Mutations in a nanobody designed against UPF0102 protein CUN50_04320

The target is UPF0102 protein CUN50_04320 from Chloroflexota.

Target sequence: MPDKPNRRKQGAQGELRAEQALQRAGYRIVARNWRCSEGEIDLIAYHEGEYVFVEVRGCSVGVPAALESLSKRKIAHLQSVAQAYLHSLQQDDVPFRFDLVAIDYQSGAIEIVRDALAW

Starting nanobody, numbered sequentially along the chain: QVQLVESGGGLVQAGGSLRLSCAASGSKSEDMEMGWYRQAPGKQRELVAAIDKDDDFDYADSVKGRFTISRDNAKNTVYLQMNSLKPGDTAVYYCNLLIKRKSNSRFYWGQGTQVTVSS

The predicted pose of the binder on its target:
């Protein structure tokens, strides 16, 4: 039986496209798929004087649906990953934000949504 | 300028209870999220409980039903009531404050308070 999970390949392609979009927008990528015991974050960047924790999400019905799919539990886990990353750098009190990169799988459009978590 | 002062840690027999307190000073009435993390020897710091500005809670699975987070906004103080303590709860417990802004969010941390649960 041939392996059918093109999902992993699509996810990696989506993350590469997100990274390229962020770089064109002036972000400097500092980590990819950074992990700790609380979870994982897709990309970590530095942009306009602060760390940016980036979640990459595919969508088929637009950016608002991608944002609404983030549960409070997922948001809390992303915050825990952010604190773990900054702690690993001994930079516990530096400025940061969360951005979302939404990829529309039908059109291929990519949108960077700044400050995307429910702040 | 922001300071977090933790209290209430100590040594307790398994099955016992402790109440941790964390008073924040130097912060303003902005979007504030407070919580507790813990770190056992040889482990990464992990989320125990958090409370957001809307009083929505998140708990680590290992403490649900045993621990309760609450806060007093007039005093900028968060509490962690810890019941039915187990030796596996032994750790340094850190108070955390997340000051959320559109851009320039920041974490603040207390110095930690030791909780030791003896069998």
């Amino acid at each position: 039986m041939p392996d059918k999970p093109n999902r992993r390949k699509q996810g990696a392609q989506g993350e590469l496209r997100a990274e390229q979009a962020l770089q064109r927008a002036g972000y400097r990528i500092v980590a990819r798929n950074w992990r700790c015991s609380e979870g994982e974050i897709d990309l970590i960047a530095y942009h306009e004087g602060e760390y940016v924790f980036v979640e990459v999400r595919g969508c088929s019905v637009g950016v608002p649906a991608a944002l609404e799919s983030l549960s409070k539990r997922k948001i809390a886990h992303l915050q825990s990953v952010a604190q773990a990353y900054l702690h690993s750098l001994q930079q516990d009190d530096v400025p940061f934000r969360f951005d979302l990169v939404a990829i529309d799988y039908q059109s291929g459009a990519i949108e960077i949504v700044r400050d995307a978590l429910a702040w | 300028q922001v300071q977090l002062v933790e209290s209430g840690g100590g040594l307790v027999q398994a099955g016992g209870s402790l109440r941790l307190s964390c008073a924040a000073s130097g912060s303003k009435s902005e979007d504030m999220e407070m919580g507790w993390y813990r770190q056992a020897p040889g482990k990464q710091r992990e989320l125990v409980a958090a409370i957001d500005k809307d009083d929505d809670f998140d708990y680590a699975d290992s403490v649900k039903g045993r621990f309760t987070i609450s806060r007093d906004n007039a005093k900028n103080t968060v509490y962690l009531q810890m019941n039915s303590l187990k030796p596996g709860d032994t750790a340094v417990y850190y108070c955390n404050l997340l000051i959320k802004r559109k851009s320039n969010s920041r974490f603040y941390w207390g110095q930690g308070t030791q909780v030791t649960v003896s069998s």

All structures and effects are computational: structure prediction, rather than an assay, decides each outcome.

The first mutant changes D to R at position 52 (CDR2) and L to I at position 98 (CDR3). D52 forms a salt bridge with target K72, and L98 packs against target Q79 and F96. With these mutations in place, the binder appears in prediction to underperform the starting template by far. No reliable pose emerges. Arginine may repel K72, although isoleucine's altered shape could also contribute.

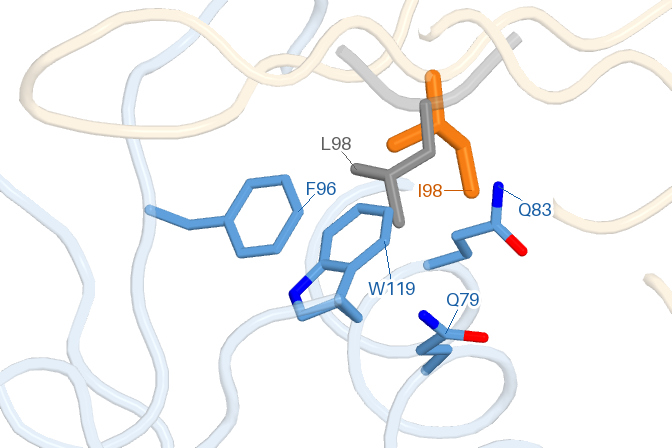
L to I at position 98 near target Q79, F96 and W119, with the old side chain gray, the new one orange and target residues blue. In every panel, a dashed line is a polar contact in that particular model; some don't hold up in repeat predictions, and the text doesn't count them.

The next mutant changes E to I at position 33 (CDR1) and F to Y at position 107 (CDR3). E33 hydrogen-bonds to target Q79, while F107 rests on target A82, Q83, L86 and F96. For this variant, predicted binding deteriorates sharply, and the binder's placement becomes uncertain. Tyrosine's hydroxyl may suit that largely nonpolar patch poorly.

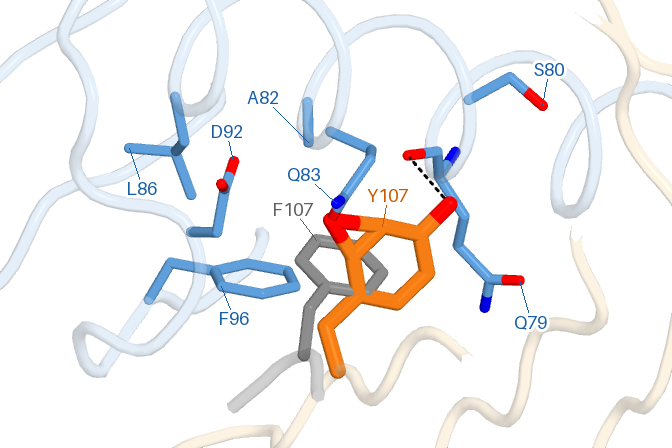
F to Y at position 107 near target A82, Q83, L86 and F96.

Consider R to Y at position 101 and N to R at position 104, both in CDR3. R101 grazes target D115, and the N104 backbone hydrogen-bonds to target E50. Relative to the template, predicted affinity is raised. Y101 finds no lasting contact, whereas R104 forms a salt bridge with E50 and a hydrogen bond to the target's E48 backbone. Binder K100 also pairs with D115. Positive charge plausibly suits this acidic region, and both mutations enter the template.

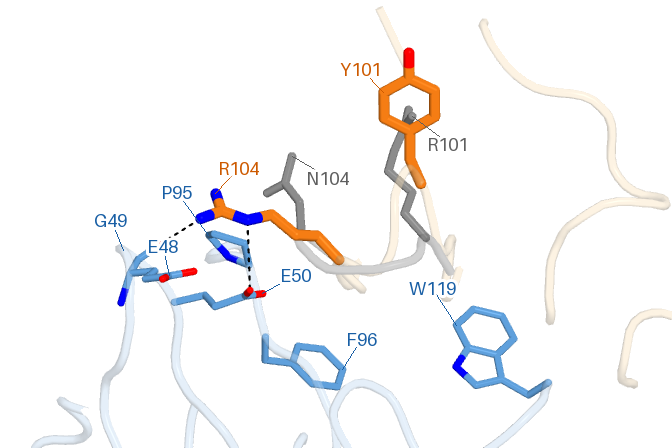
N to R at position 104 and R to Y at position 101, with target E48, E50 and P95.

Next come D to E at position 56 (CDR2) and S to N at position 105 (CDR3). D56 forms a salt bridge with target K72, and S105 lies against target F96, sharing a backbone hydrogen bond. With these mutations, the modelled binder falls far short of the template. E56 still touches K72 but loses the salt bridge, while N105 keeps the backbone bond and adds hydrogen bonds to F96 and target W119. The lost charge pair or crowding at 105 may outweigh these gains.

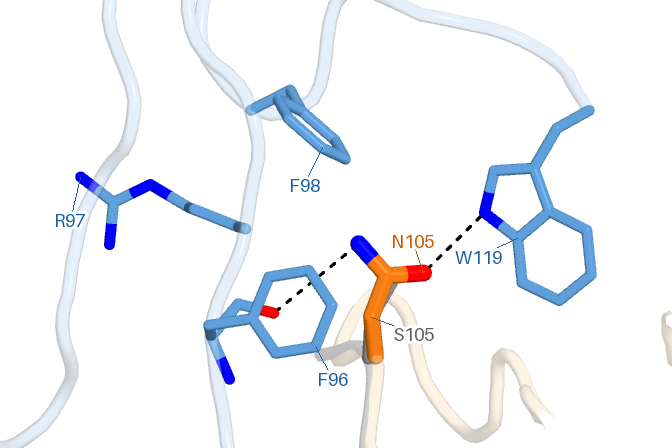
S to N at position 105 near target F96, R97 and W119.

Another mutant changes R to E at position 106 and F to R at position 107, both in CDR3. R106 lies along target D93, V94 and P95, hydrogen-bonding to the D93 backbone, and F107 occupies its nonpolar patch. For this variant, computed binding probably deteriorates greatly. The complex has no dependable arrangement, perhaps because one mutation puts an acid beside D93 and the other buries a charge.

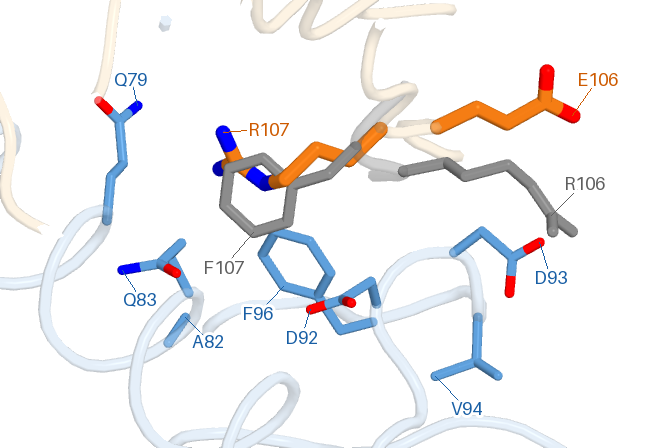
R to E at position 106 and F to R at position 107, overlaid on the template's pose near target D93, V94 and F96.

Consider L to V at position 98 and R to K at position 106. L98 now touches target Q79, F96 and W119, and R106 follows the target's D93 loop. Predicted affinity is greatly lowered, and no convincing pose is found. Both changes are conservative, but valine has less reach than leucine, and lysine lacks arginine's broad hydrogen-bonding group.

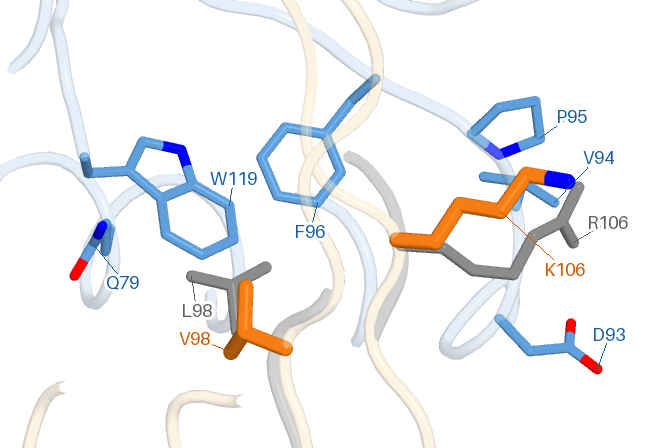
L to V at position 98 and R to K at position 106, overlaid on the template's pose near target Q79, D93 and F96.

The following mutant changes I to Q at position 99 and K to T at position 100, both in CDR3. I99 only brushes target W119. K100 packs on W119, pairs with target D115 and hydrogen-bonds to the target's L117 backbone. With these mutations, the binder is predicted to underperform the template substantially. Its position is unresolved, possibly because threonine offers neither lysine's length nor its charge.

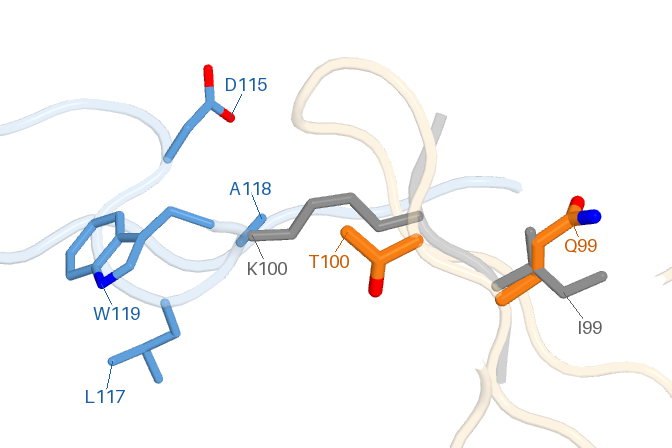
I to Q at position 99 and K to T at position 100 near target D115, L117 and W119.

Next are K to F at position 53 (CDR2) and S to Y at position 103 (CDR3). K53 leans on target W119, and S103 hydrogen-bonds to target D115. For this variant, predicted binding deteriorates steeply. Without a trustworthy pose the cause is unclear, although tyrosine may be too bulky at 103.

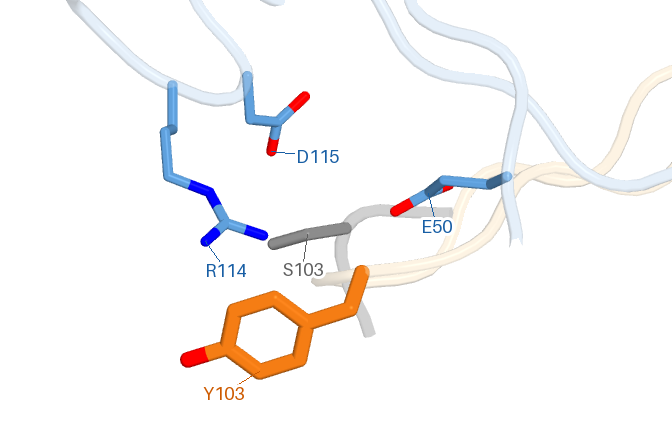
S to Y at position 103, overlaid on the template's pose near target E50, R114 and D115.

Consider E to I at position 33 again, with D to Y at position 58 (CDR2). E33 contacts target Q79 and W119, and D58 forms a salt bridge with target R73. Relative to the template, computed affinity is raised. I33 packs on W119 and Y58 on target A76. In the binder's framework, L47 also reaches A76 and Y37 hydrogen-bonds to Q79. Nonpolar packing seems to outweigh several lost salt bridges, and both mutations are kept. This success with I33 points to Y107 as the likelier problem in their earlier pairing.

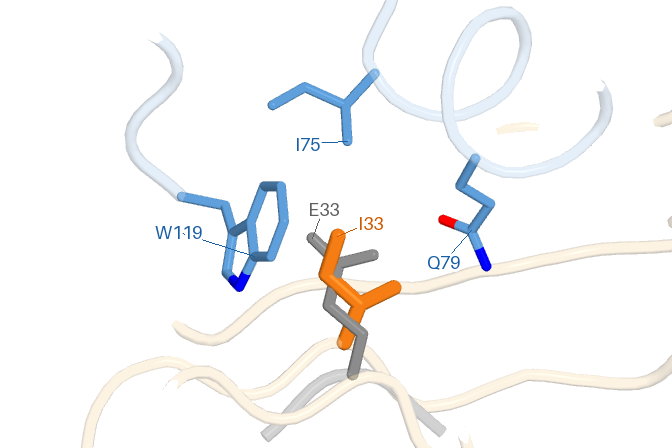
E to I at position 33 near target I75, Q79 and W119.

The same sites then change from I to F at position 33 and Y to G at position 58, replacing residues that touch target W119 and A76, respectively. With these mutations, the binder appears far weaker than the template in prediction. F33 contacts target Q79 instead, G58 makes no steady contact, and the binder's Y37 and L47 lose their recent gains. Poorer packing along the target helix is a likely reason.

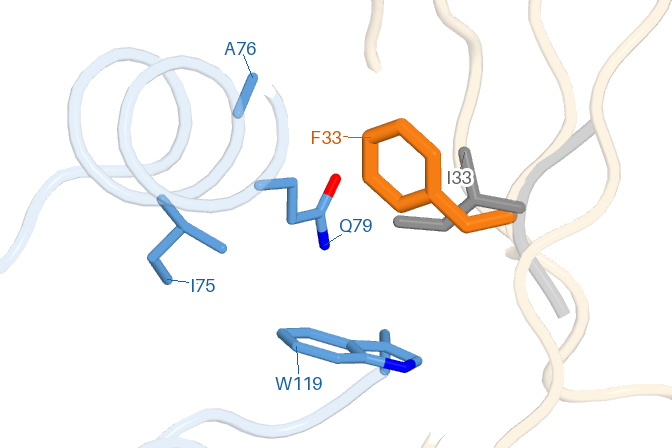
I to F at position 33 near target I75, Q79 and W119.

Another mutant changes S to D at position 103 and F to I at position 107. S103 bonds to target D115, while F107 sits between the target helix and F96. For this variant, modelled binding deteriorates severely, with no well-defined complex. Aspartate may repel D115, and isoleucine may underfill the space left by the ring.

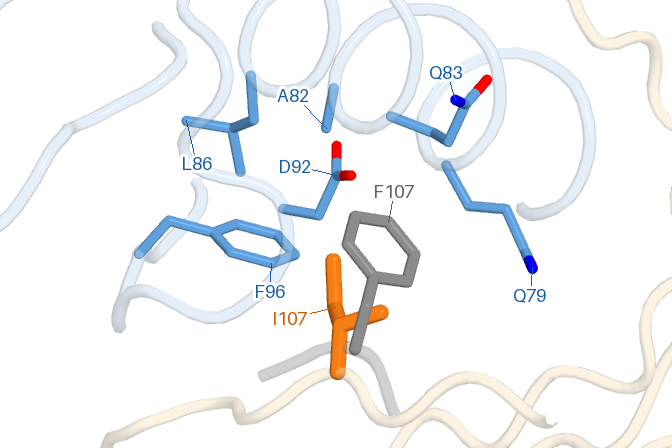
F to I at position 107, overlaid on the template's pose near target A82, L86 and F96.

Consider D to M at position 31 (CDR1) and R to F at position 104. D31 scarcely meets target W119, while R104 pairs with target E50 and touches P95. Predicted affinity is lowered. M31 remains peripheral, and F104 retains only the P95 contact. Binder K100 also loses its hydrogen bond to target L117. Removing the E50 salt bridge is a plausible cause.

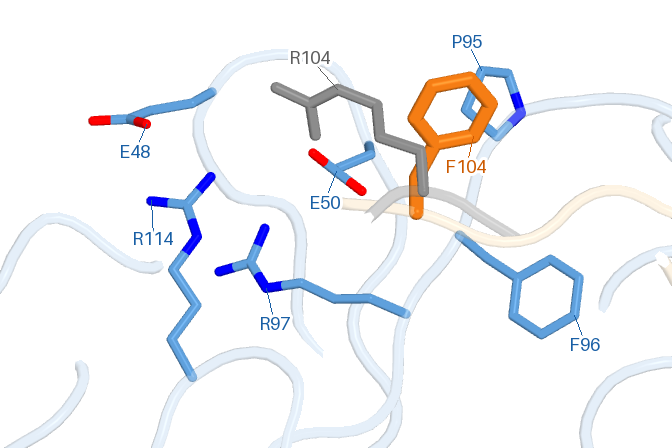
R to F at position 104 near target E48, E50 and P95.

Next come S to I at position 105 and F to R at position 107. Both original residues contact target F96, and S105 also touches W119. With these mutations, the binder is expected to underperform the template by a wide margin. It cannot be placed reliably. A charge at 107 is again suspect, though isoleucine could also crowd the backbone pairing at 105.

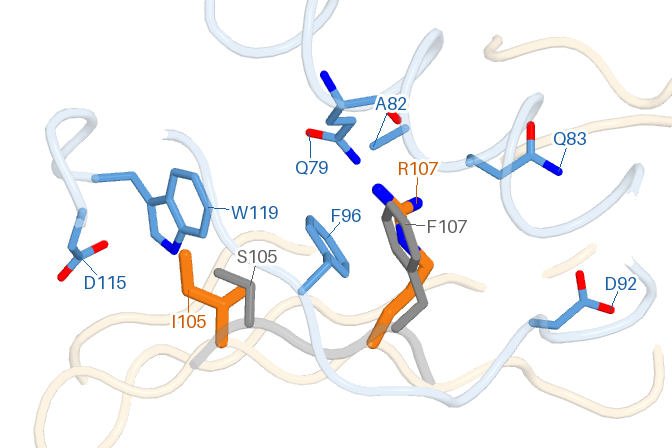
S to I at position 105 and F to R at position 107, overlaid on the template's pose near target Q83, F96 and W119.

A further mutant changes D to I at position 31, at the fringe of target W119, and F to I at position 107, against target A82, Q83, L86 and F96. For this variant, predicted binding deteriorates markedly, leaving the pose uncertain. Since position 31 contributes little contact, loss of the aromatic ring is the likelier explanation.

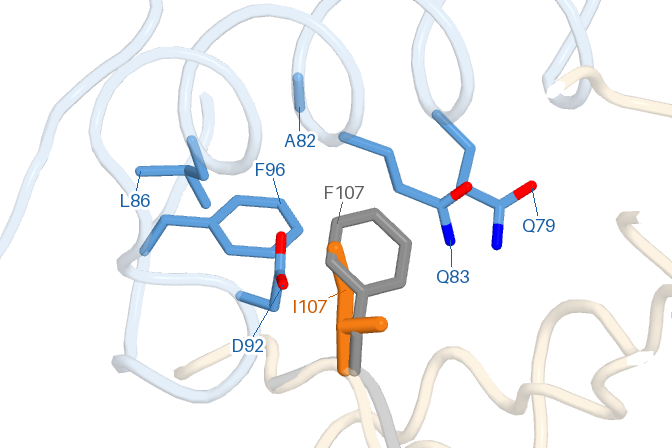
F to I at position 107 near target A82, Q83, L86 and F96.

Consider L to N at position 98 and K to Q at position 100. L98 packs on target Q79, F96 and W119, and K100 links target D115, L117 and W119. Relative to the template, modelled affinity is lowered. N98 hydrogen-bonds to Q79 but leaves F96. Q100 bonds to the L117 and W119 backbones but gives up D115. The new hydrogen bonds apparently cannot replace the nonpolar contact and salt bridge.

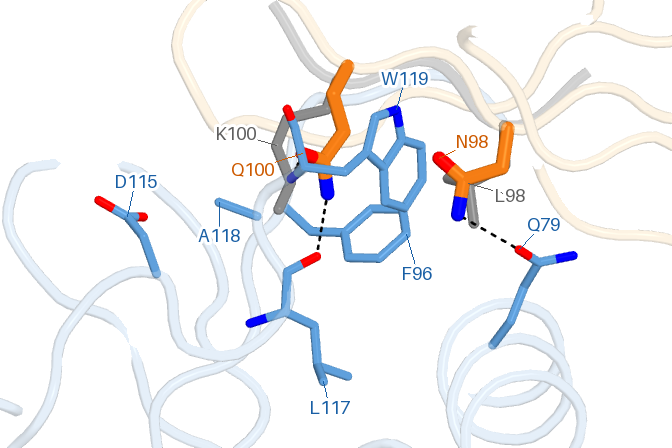
L to N at position 98 and K to Q at position 100 near target Q79, F96, D115 and W119.

The next mutant changes D to R at position 31, which skims target W119, and S to G at position 103, which hydrogen-bonds to target D115. With these mutations, the binder is predicted to outbind the template. R31 makes a backbone hydrogen bond with W119, while G103 only grazes target R97 and D115. Binder D55 gains a salt bridge with target K72, and binder F57 packs against that lysine. Glycine may let CDR3 relax, and arginine may suit the target's nearby C-terminus, but their effects are not separated. Both are retained.

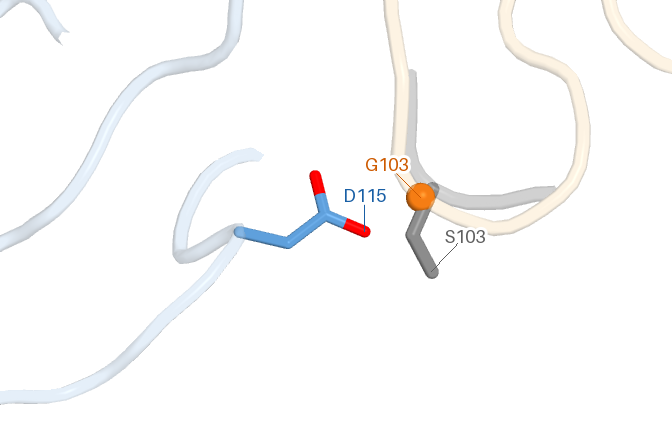
S to G at position 103 beside target D115.

This mutant is the best design overall, with a confidently modelled interface and far better predicted binding than the start. It carries R31, I33, Y58, Y101, G103 and R104.

Final sequence: QVQLVESGGGLVQAGGSLRLSCAASGSKSERMIMGWYRQAPGKQRELVAAIDKDDDFYYADSVKGRFTISRDNAKNTVYLQMNSLKPGDTAVYYCNLLIKYKGRSRFYWGQGTQVTVSS

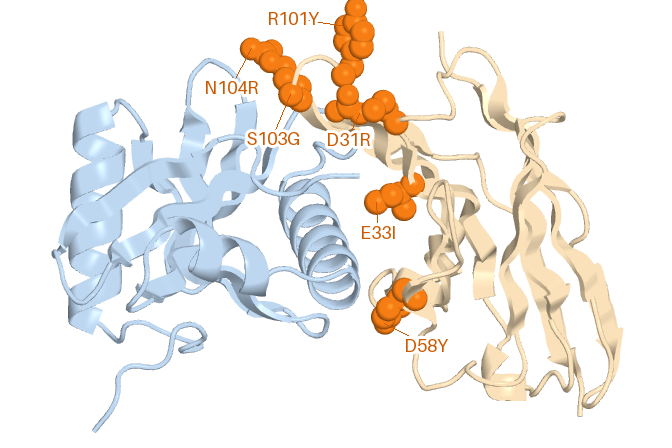
The final complex, with the target pale blue, the binder pale orange and side chains that differ from the start as orange spheres.

The predictions favor a binder that covers the target's helix, F96 and W119 with nonpolar side chains. Binder F107 fills the patch at A82, Q83, L86 and F96, L98 spans Q79, F96 and W119, I33 rests on W119, and Y58 covers A76. Around this core, they favor complementary charges: binder R104 at target E50, K100 at D115, and D52 and D55 at K72. Binder S105 and R106 bond to the target backbone at F96 and D93, while position 103 appears best kept small and position 31 accommodates arginine.

The predictions disfavor replacing F107 or L98, even conservatively, enlarging 103 or 105, stripping the side chain from 58, and removing the positive charge at 100 or 104. Because every mutant changes two residues, these preferences for individual positions remain inferences.